Engineer: The target is a nuclear transport factor 2 family protein from Aureibaculum: MSQMTFAQSNDELEIKEVIDVFFEGLHAGDTLKIKETVGGKVIMQSVNNSGLKSVIFSDFLKNIASINPETTKIKEKIISLNIKSDGVMANAWAPYEFYINSEFSHCGINSFQLIKIEGNWKIIYIIDTRRKDNCN

The starting nanobody, numbered sequentially like the target, is: QVKLQQSGGGLVQPGGSLRLSCAASESLNIFHVLGWYRQAPGNQRELVATIDFFGFIEYADSVKGRFTISRDNAKNTVYLQMNNLEPGDTAVYYCNLQDKELSEDDEDYWGQGTQVTVSS

Here is the predicted structure of the unmutated complex.
């Protein structure tokens, strides 16, 4: 049996592609590619036992662009990606490990919120957790 | 090994503004978390703000909306813009660098301290 619910399956593939492009941009220091995956005034945050941290998206892009590729390579390894969608809104749950120059830095969960704008999925909110222990 | 040289500070009236700067003696990198702490007489040193390499920022509740931390990786410098200063902001302000290298040997570095005094 090969029948899938058409709308759910198509949305999940599109949302996965948006998230993949975001991380391709991150890994390459390609701020234009990152910007194309987000919508509006995207909110980016991180939380741990010490509290909630926020970044202004334009500063995030500036800092990504400042990474010297000759000395520093970053890699966010996505362990799995669970997507739920409801027509014009979606979320994604993505356990991850973060590496700098192939060495483990930290792990956690990315939580994404997306909306569909003019037929295109865009990330509008990212929050993660960061820790060095109890990874997947 | 890393030296932090602070500048700025001084005496200001309530409602005034000051900008603190802190320059690191070595290049800032992805492992460095920069911050500002303060200590008023008779009190423990308390967090004011932190900023990591990617620009993720945390502020103490007491300064939120009035203070802005920023970093310029090209200049190896972290800044604290302090607006709408209140007498309760009077303290010695310290720059901090936390080296979050992947090894177990984390090291903190501190600047020399800069007095900020808010009085009428």
């Amino acid at each position: 049996m090969s029948q899938m619910t058409f709308a759910q399956s198509n949305d999940e593939l599109e949302i996965k592609e948006v998230i993949d492009v975001f991380f391709e941009g991150l890994h390459a220091g390609d701020t234009l590619k990152i910007k194309e995956t987000v919508g509006g005034k995207v909110i980016m945050q991180s939380v741990n036992n010490s509290g909630l941290k926020s970044v202004i998206f334009s500063d995030f892009l500036k800092n990504i662009a400042s990474i010297n590729p000759e000395t520093t390579k970053i890699k966010e390894k996505i362990i799995s990606l669970n997507i739920k969608s409801d027509g014009v809104m979606a979320n994604a749950w993505a356990p991850y490990e973060f590496y700098i120059n192939s060495e483990f830095s930290h792990c956690g969960i990315n939580s994404f919120q997306l909306i569909k704008i003019e037929g295109n999925w865009k990330i509008i909110y990212i929050i993660d957790t960061r820790r060095k222990d109890n990874c997947n | 090994q890393v030296k932090l040289q602070q500048s700025g500070g001084g005496l200001v009236q309530p409602g005034g503004s000051l900008r603190l700067s802190c320059a690191a003696s070595e290049s800032l990198n992805i492992f460095h978390v920069l911050g500002w702490y303060r200590q008023a007489p008779g009190n423990q040193r308390e967090l004011v703000a932190t900023i990591d390499f990617f620009g993720f920022i945390e502020y103490a509740d007491s300064v939120k909306g009035r203070f802005t931390i920023s970093r310029d990786n090209a200049k190896n410098t972290v800044y604290l813009q302090m607006n709408n200063l209140e007498p309760g902001d009077t303290a010695v302000y310290y720059c901090n660098l936390q080296d979050k290298e992947l090894s177990e040997d984390d090291e903190d570095y501190w600047g020399q301290g800069t007095q900020v005094t808010v009085s009428s």

Analyst: Every structure and binding outcome here comes from prediction, and nothing is measured.

Engineer: The first mutant changes the binder's F to L at position 31, D to F at 52, E to Q at 101 and L to Y at 102. What do the old residues touch?

Analyst: F31 rests on target I100, D52 forms a salt bridge with target R130, and E101 and L102 graze target K132. Computed binding goes down sharply, with no reliable docking. Losing the salt bridge is a plausible cause, but the four replacements can't be separated.

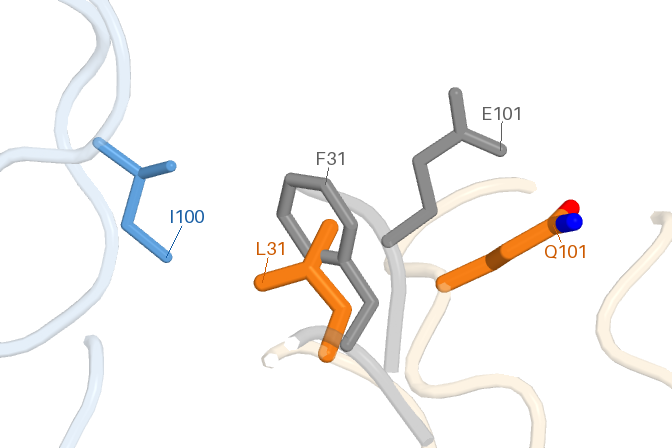
E to Q at 101 and F to L at 31 are overlaid on the earlier pose with target I100, with old side chains gray, new ones orange and target residues blue. Each close-up shows one of several predicted models, with close polar atoms joined by dashes; only those that persist from model to model count as bonds in the text.

Engineer: What about F to Q at position 53, in CDR2?

Analyst: F53 lies against target I67, and its backbone hydrogen-bonds to target N63. Computed binding goes down steeply, and the complex becomes uncertain. Glutamine is probably a poor substitute for a ring covering nonpolar I67.

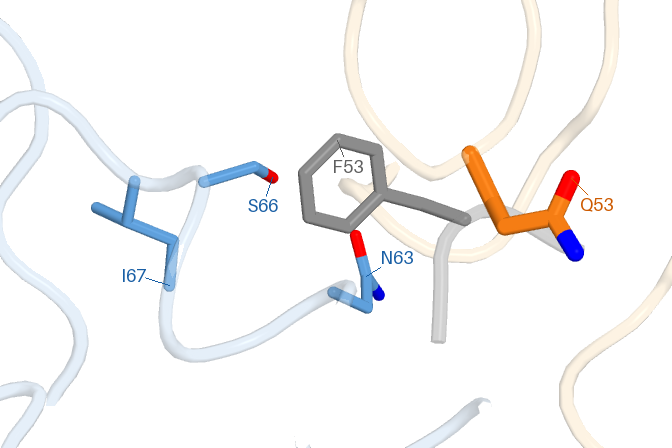
F to Q at 53 is shown with target N63, S66 and I67.

Engineer: And L to P at position 102, in CDR3?

Analyst: L102 only brushes target K132. Computed binding goes up, making this the incumbent. P102 lightly touches target E103 and F104, which hardly explains the gain. Proline restricts the backbone, so it may steady the loop.

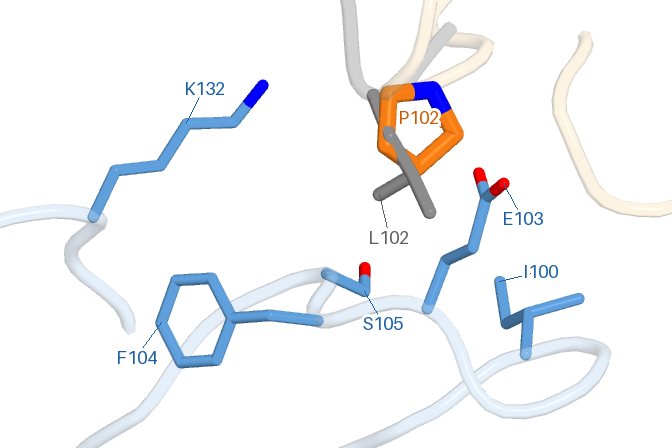
L to P at 102 is shown with target I100, E103, F104, S105 and K132.

Engineer: Keeping P102, what does F to I at position 56 do?

Analyst: F56, in CDR2, nestles among target M44, Q45, S46, K53, S54, V55 and F60. With isoleucine, computed binding goes down a long way, and no dependable pose emerges. A smaller, branched side chain probably can't cover this surface as a flat ring does.

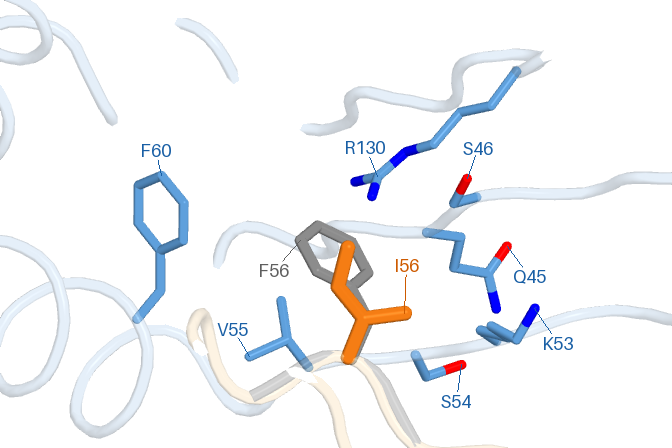
F to I at 56 is overlaid on the earlier pose with target Q45, S46, K53, S54, V55, F60 and R130.

Engineer: How does D to Q at position 52 fare?

Analyst: D52 is the CDR2 partner of target R130. Computed binding goes down heavily, leaving the binder's placement unclear. Glutamine is longer and neutral, so the likely loss is a well-placed negative charge.

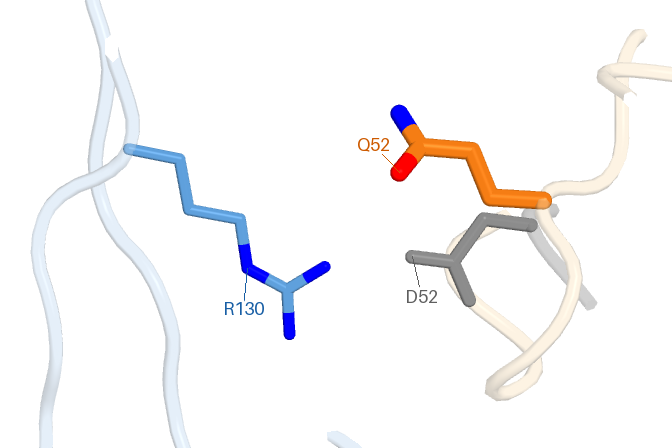
D to Q at 52 is shown with target R130.

Engineer: Next is F to W at position 53.

Analyst: The incumbent's ring there covers target I67, with a backbone bond to target N63. Computed binding goes down. W53 keeps both contacts, so they don't explain the decline, though the larger ring may fit less comfortably.

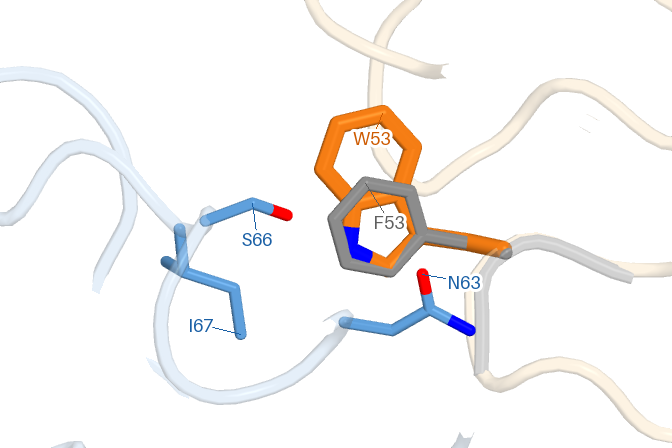
F to W at 53 is shown with target N63, S66 and I67.

Engineer: What happens with D to R at position 52?

Analyst: This again replaces the acid paired with target R130. Computed binding goes down drastically, without a credible pose. Two arginines would be expected to repel, but neutral glutamine also fares badly, so losing the acid may be enough.

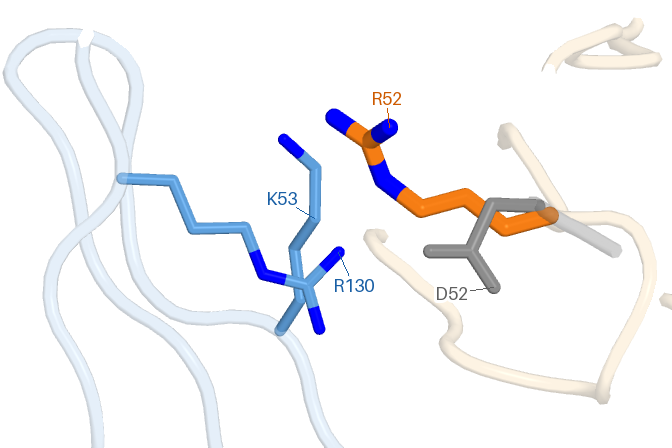
D to R at 52 is overlaid on the earlier pose with target K53 and R130.

Engineer: And F to W at position 56?

Analyst: F56 spans the target's strand residues M44 to S46 and K53 to V55, and reaches its helix at F60. Computed binding goes down. W56 keeps the strand contacts but loses F60, and two salt bridges disappear: binder D52 to target R130, and binder E58 to target K53. The extra bulk may push CDR2 out of place.

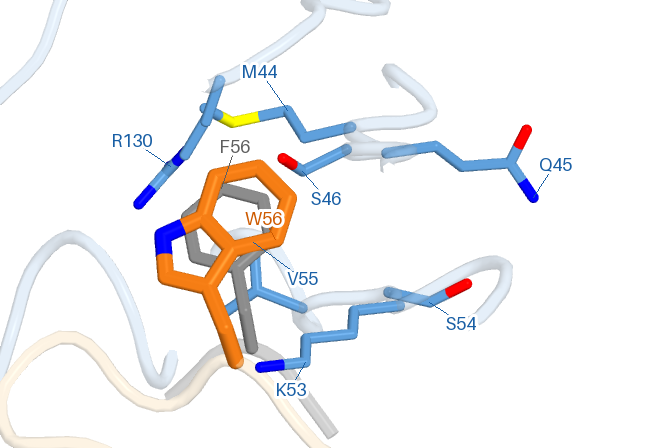
F to W at 56 is shown with target M44, Q45, S46, K53, S54, V55 and R130.

Engineer: What about I to S at position 57?

Analyst: I57 hydrogen-bonds to target S54, backbone to backbone. Computed binding holds about level, and the incumbent stays. S57 keeps that bond and adds another to the backbone of S54, while binder N73 gains one to target S66. The main chain seems to matter most here, and extra hydrogen bonds need not bring a gain.

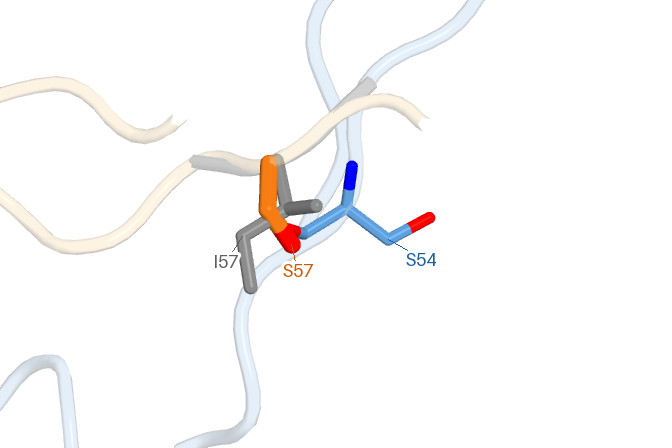
I to S at 57 is shown with target S54.

Engineer: Now take F to S at position 31, F to R at 54, F to W at 56 and I to T at 57 together.

Analyst: F31 touches target I100, F56 fills its site beside target V55, and I57 pairs with target S54. F54 sits among target F60, I64, I74 and F98, its backbone bonded to target N63. Computed binding goes down sharply, with no trustworthy pose. A charge in the nonpolar pocket around position 54 is probably costly, but W56 is already unfavorable alone, so no one replacement takes the blame.

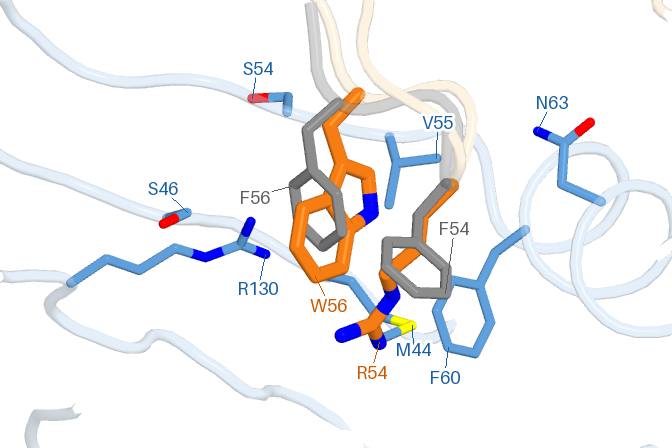
F to W at 56 and F to R at 54 are overlaid on the earlier pose with target M44, S46, S54, V55, F60, N63 and R130.

Engineer: How about E to Y at position 58?

Analyst: E58 leans on target K53 and forms a salt bridge with it. Computed binding goes up, and this mutant becomes the incumbent. Y58 makes only light contact with target S50, L52 and K53, so the cause is unclear. The salt bridge may be worth little, as is common for charge pairs exposed to water.

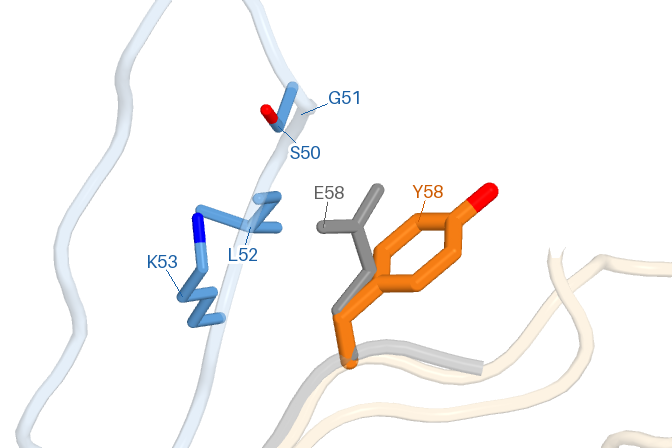
E to Y at 58 is shown with target S50, G51, L52 and K53.

Engineer: With P102 and Y58 in place, what does F to Y at position 56 do?

Analyst: F56 still reaches from target M44 across the strands to F60. Computed binding is essentially unchanged, so the incumbent stands. Y56 retains target Q45, S46, K53, V55 and F60 but no longer packs against M44 or S54, while binder Y58 settles on target G51. The site appears to tolerate a hydroxyl on the same ring.

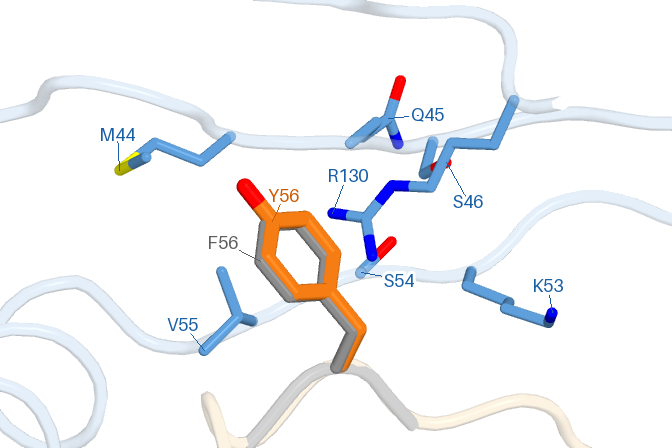
F to Y at 56 is shown with target M44, Q45, S46, K53, S54, V55 and R130.

Engineer: Another mutant combines F to R at position 31, V to D at 33, F to Y at 56 and D to E at 105.

Analyst: F31, in CDR1, rests on target I100, and F56 occupies its usual site. V33 and D105 have no lasting target contact. Computed binding goes up, and all four replacements enter the incumbent.

R31 keeps I100 and adds a salt bridge to target E103. Y56 has all the contacts of F56 plus target R130, while D33 and E105 still lack steady partners. Binder Y58 meets target G51, and target K132 gains a backbone hydrogen bond with binder E101 and a salt bridge with binder D106. The new charge pairs may help, but the credit belongs to the group.

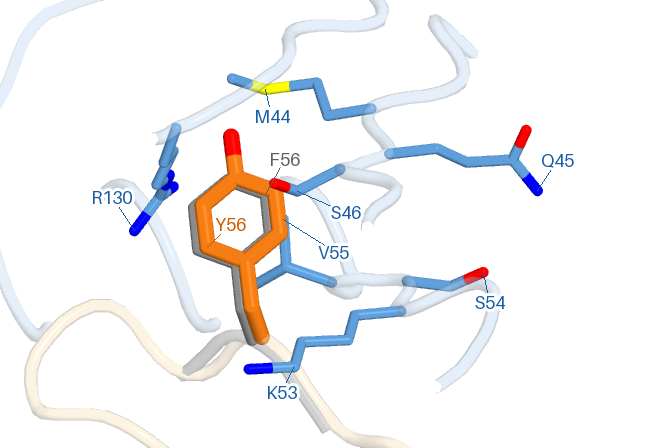
F to Y at 56 is shown with target M44, Q45, S46, K53, S54, V55 and R130.

Engineer: What if one is reversed, Y to F at position 56?

Analyst: Y56 touches the target's strands, including R130, and F60. Computed binding stays about the same, and the incumbent keeps tyrosine. F56 gives up only R130, which suggests that the previous gain comes mainly from among the other three replacements.

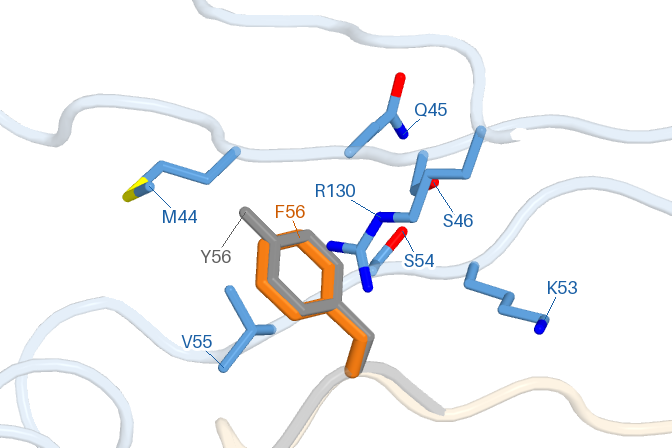
Y to F at 56 is shown with target M44, Q45, S46, K53, S54, V55 and R130.

Engineer: And F to T at position 53?

Analyst: F53 now lies against target N63 and I67, with its backbone bond to N63. Computed binding goes down. T53 loses I67 and that bond and just skims N63, although binder F54 picks up target I74. Threonine is probably too short to cover this patch of helix.

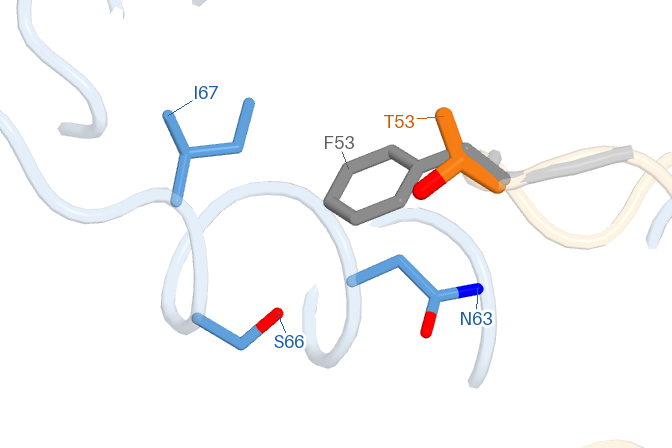
F to T at 53 is shown with target N63, S66 and I67.

Engineer: How does Y to G at position 56 turn out?

Analyst: Y56 is in broad contact, from target M44 and V55 to F60 and R130. Computed binding goes down steeply. G56 only grazes target K53, S54 and V55, and binder F54 loses its backbone bond to target N63. The ring probably both fills the site and holds the loop in position.

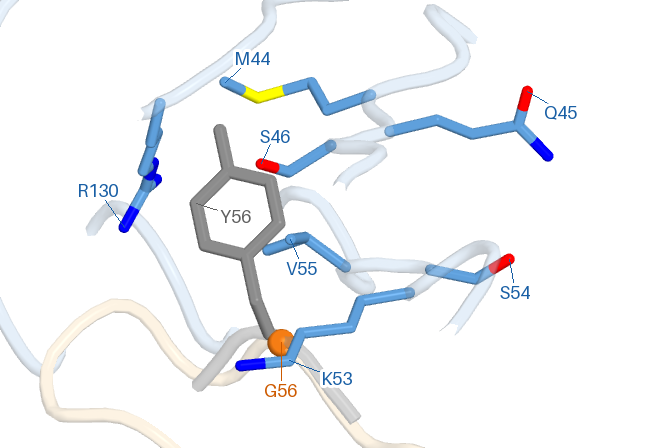
Y to G at 56 is shown with target M44, Q45, S46, K53, S54, V55 and R130.

Engineer: Consider R to E at position 31, T to Y at 50, K to R at 100 and E to D at 101.

Analyst: R31 touches target I100 and pairs with target E103, and T50 brushes target K53. Binder K100 grazes target K132, with which E101 has a backbone hydrogen bond. Computed binding goes down by a wide margin.

E31 keeps I100 but loses the salt bridge, and Y50 has no steady partner. The backbone bond with K132 passes to R100, leaving D101 in faint contact. Repulsion between E31 and target E103 could contribute, though this mutant doesn't isolate it.

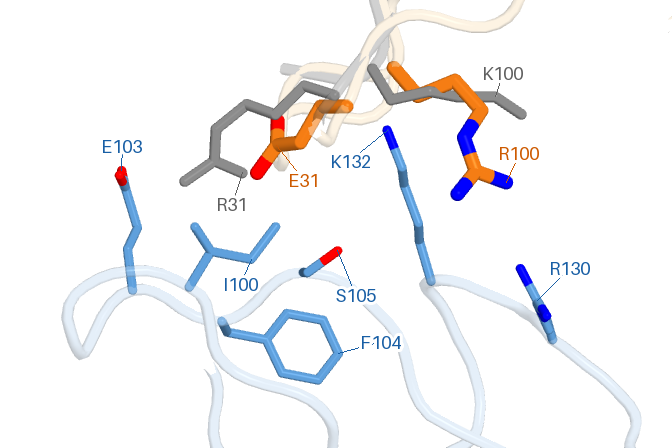
R to E at 31 and K to R at 100 are shown with target I100, E103, F104, S105, R130 and K132.

Engineer: What about F to N at position 54?

Analyst: F54 sits against target F60, I64 and F98, its backbone bonded to target N63. Computed binding goes down drastically, and the docking becomes unreliable. Small, polar asparagine presumably leaves this hydrophobic pocket unfilled.

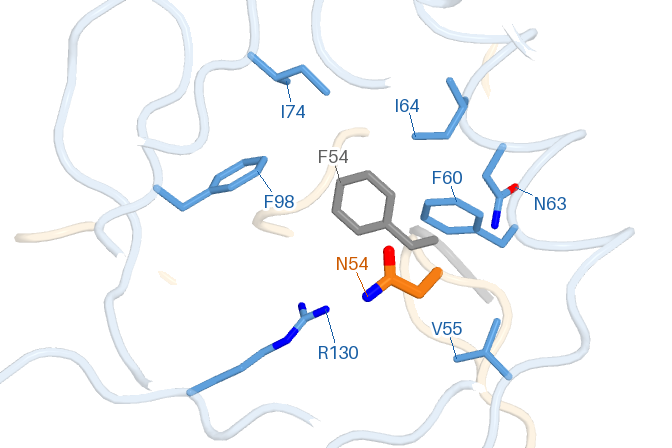
F to N at 54 is shown with target V55, F60, N63, I64, I74, F98 and R130.

Engineer: Which design is best overall?

Analyst: The incumbent, carrying R31, D33, Y56, Y58, P102 and E105. Its interface is confidently modelled, and its computed binding is far above the start's. Its sequence is: QVKLQQSGGGLVQPGGSLRLSCAASESLNIRHDLGWYRQAPGNQRELVATIDFFGYIYYADSVKGRFTISRDNAKNTVYLQMNNLEPGDTAVYYCNLQDKEPSEEDEDYWGQGTQVTVSS

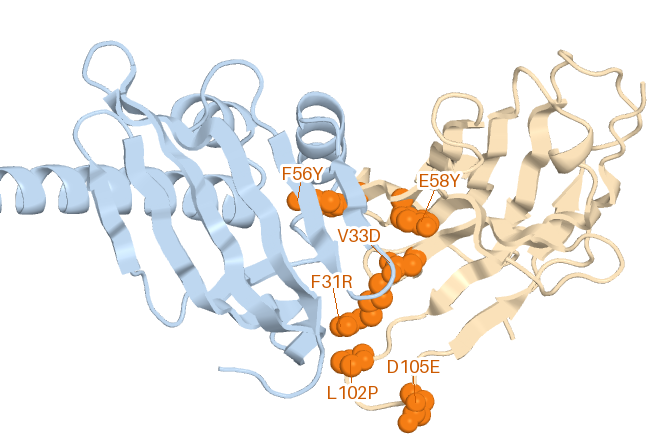
The final complex is shown with the target pale blue, the binder pale orange and side chains that differ from the start as orange spheres.

Engineer: So what does this target want from a binder?

Analyst: The predictions favor an interface carried by CDR2. That means aspartate at 52 facing target R130, phenylalanine at 53 over target I67, and phenylalanine at 54 among target F60, I64 and F98. Position 56 suits phenylalanine or tyrosine against the target's strands. Position 57 accepts isoleucine or serine, with its backbone paired to target S54.

Around that core, they favor tyrosine over glutamate at 58 and proline over leucine at 102. Arginine at 31 near target E103 and an acid at 106 near target K132 accompany the best design, though neither is tested alone.

They argue against losing the acid at 52, polar side chains at 53 or 54, tryptophan at 53 or 56, and a small or branched residue in place of the ring at 56.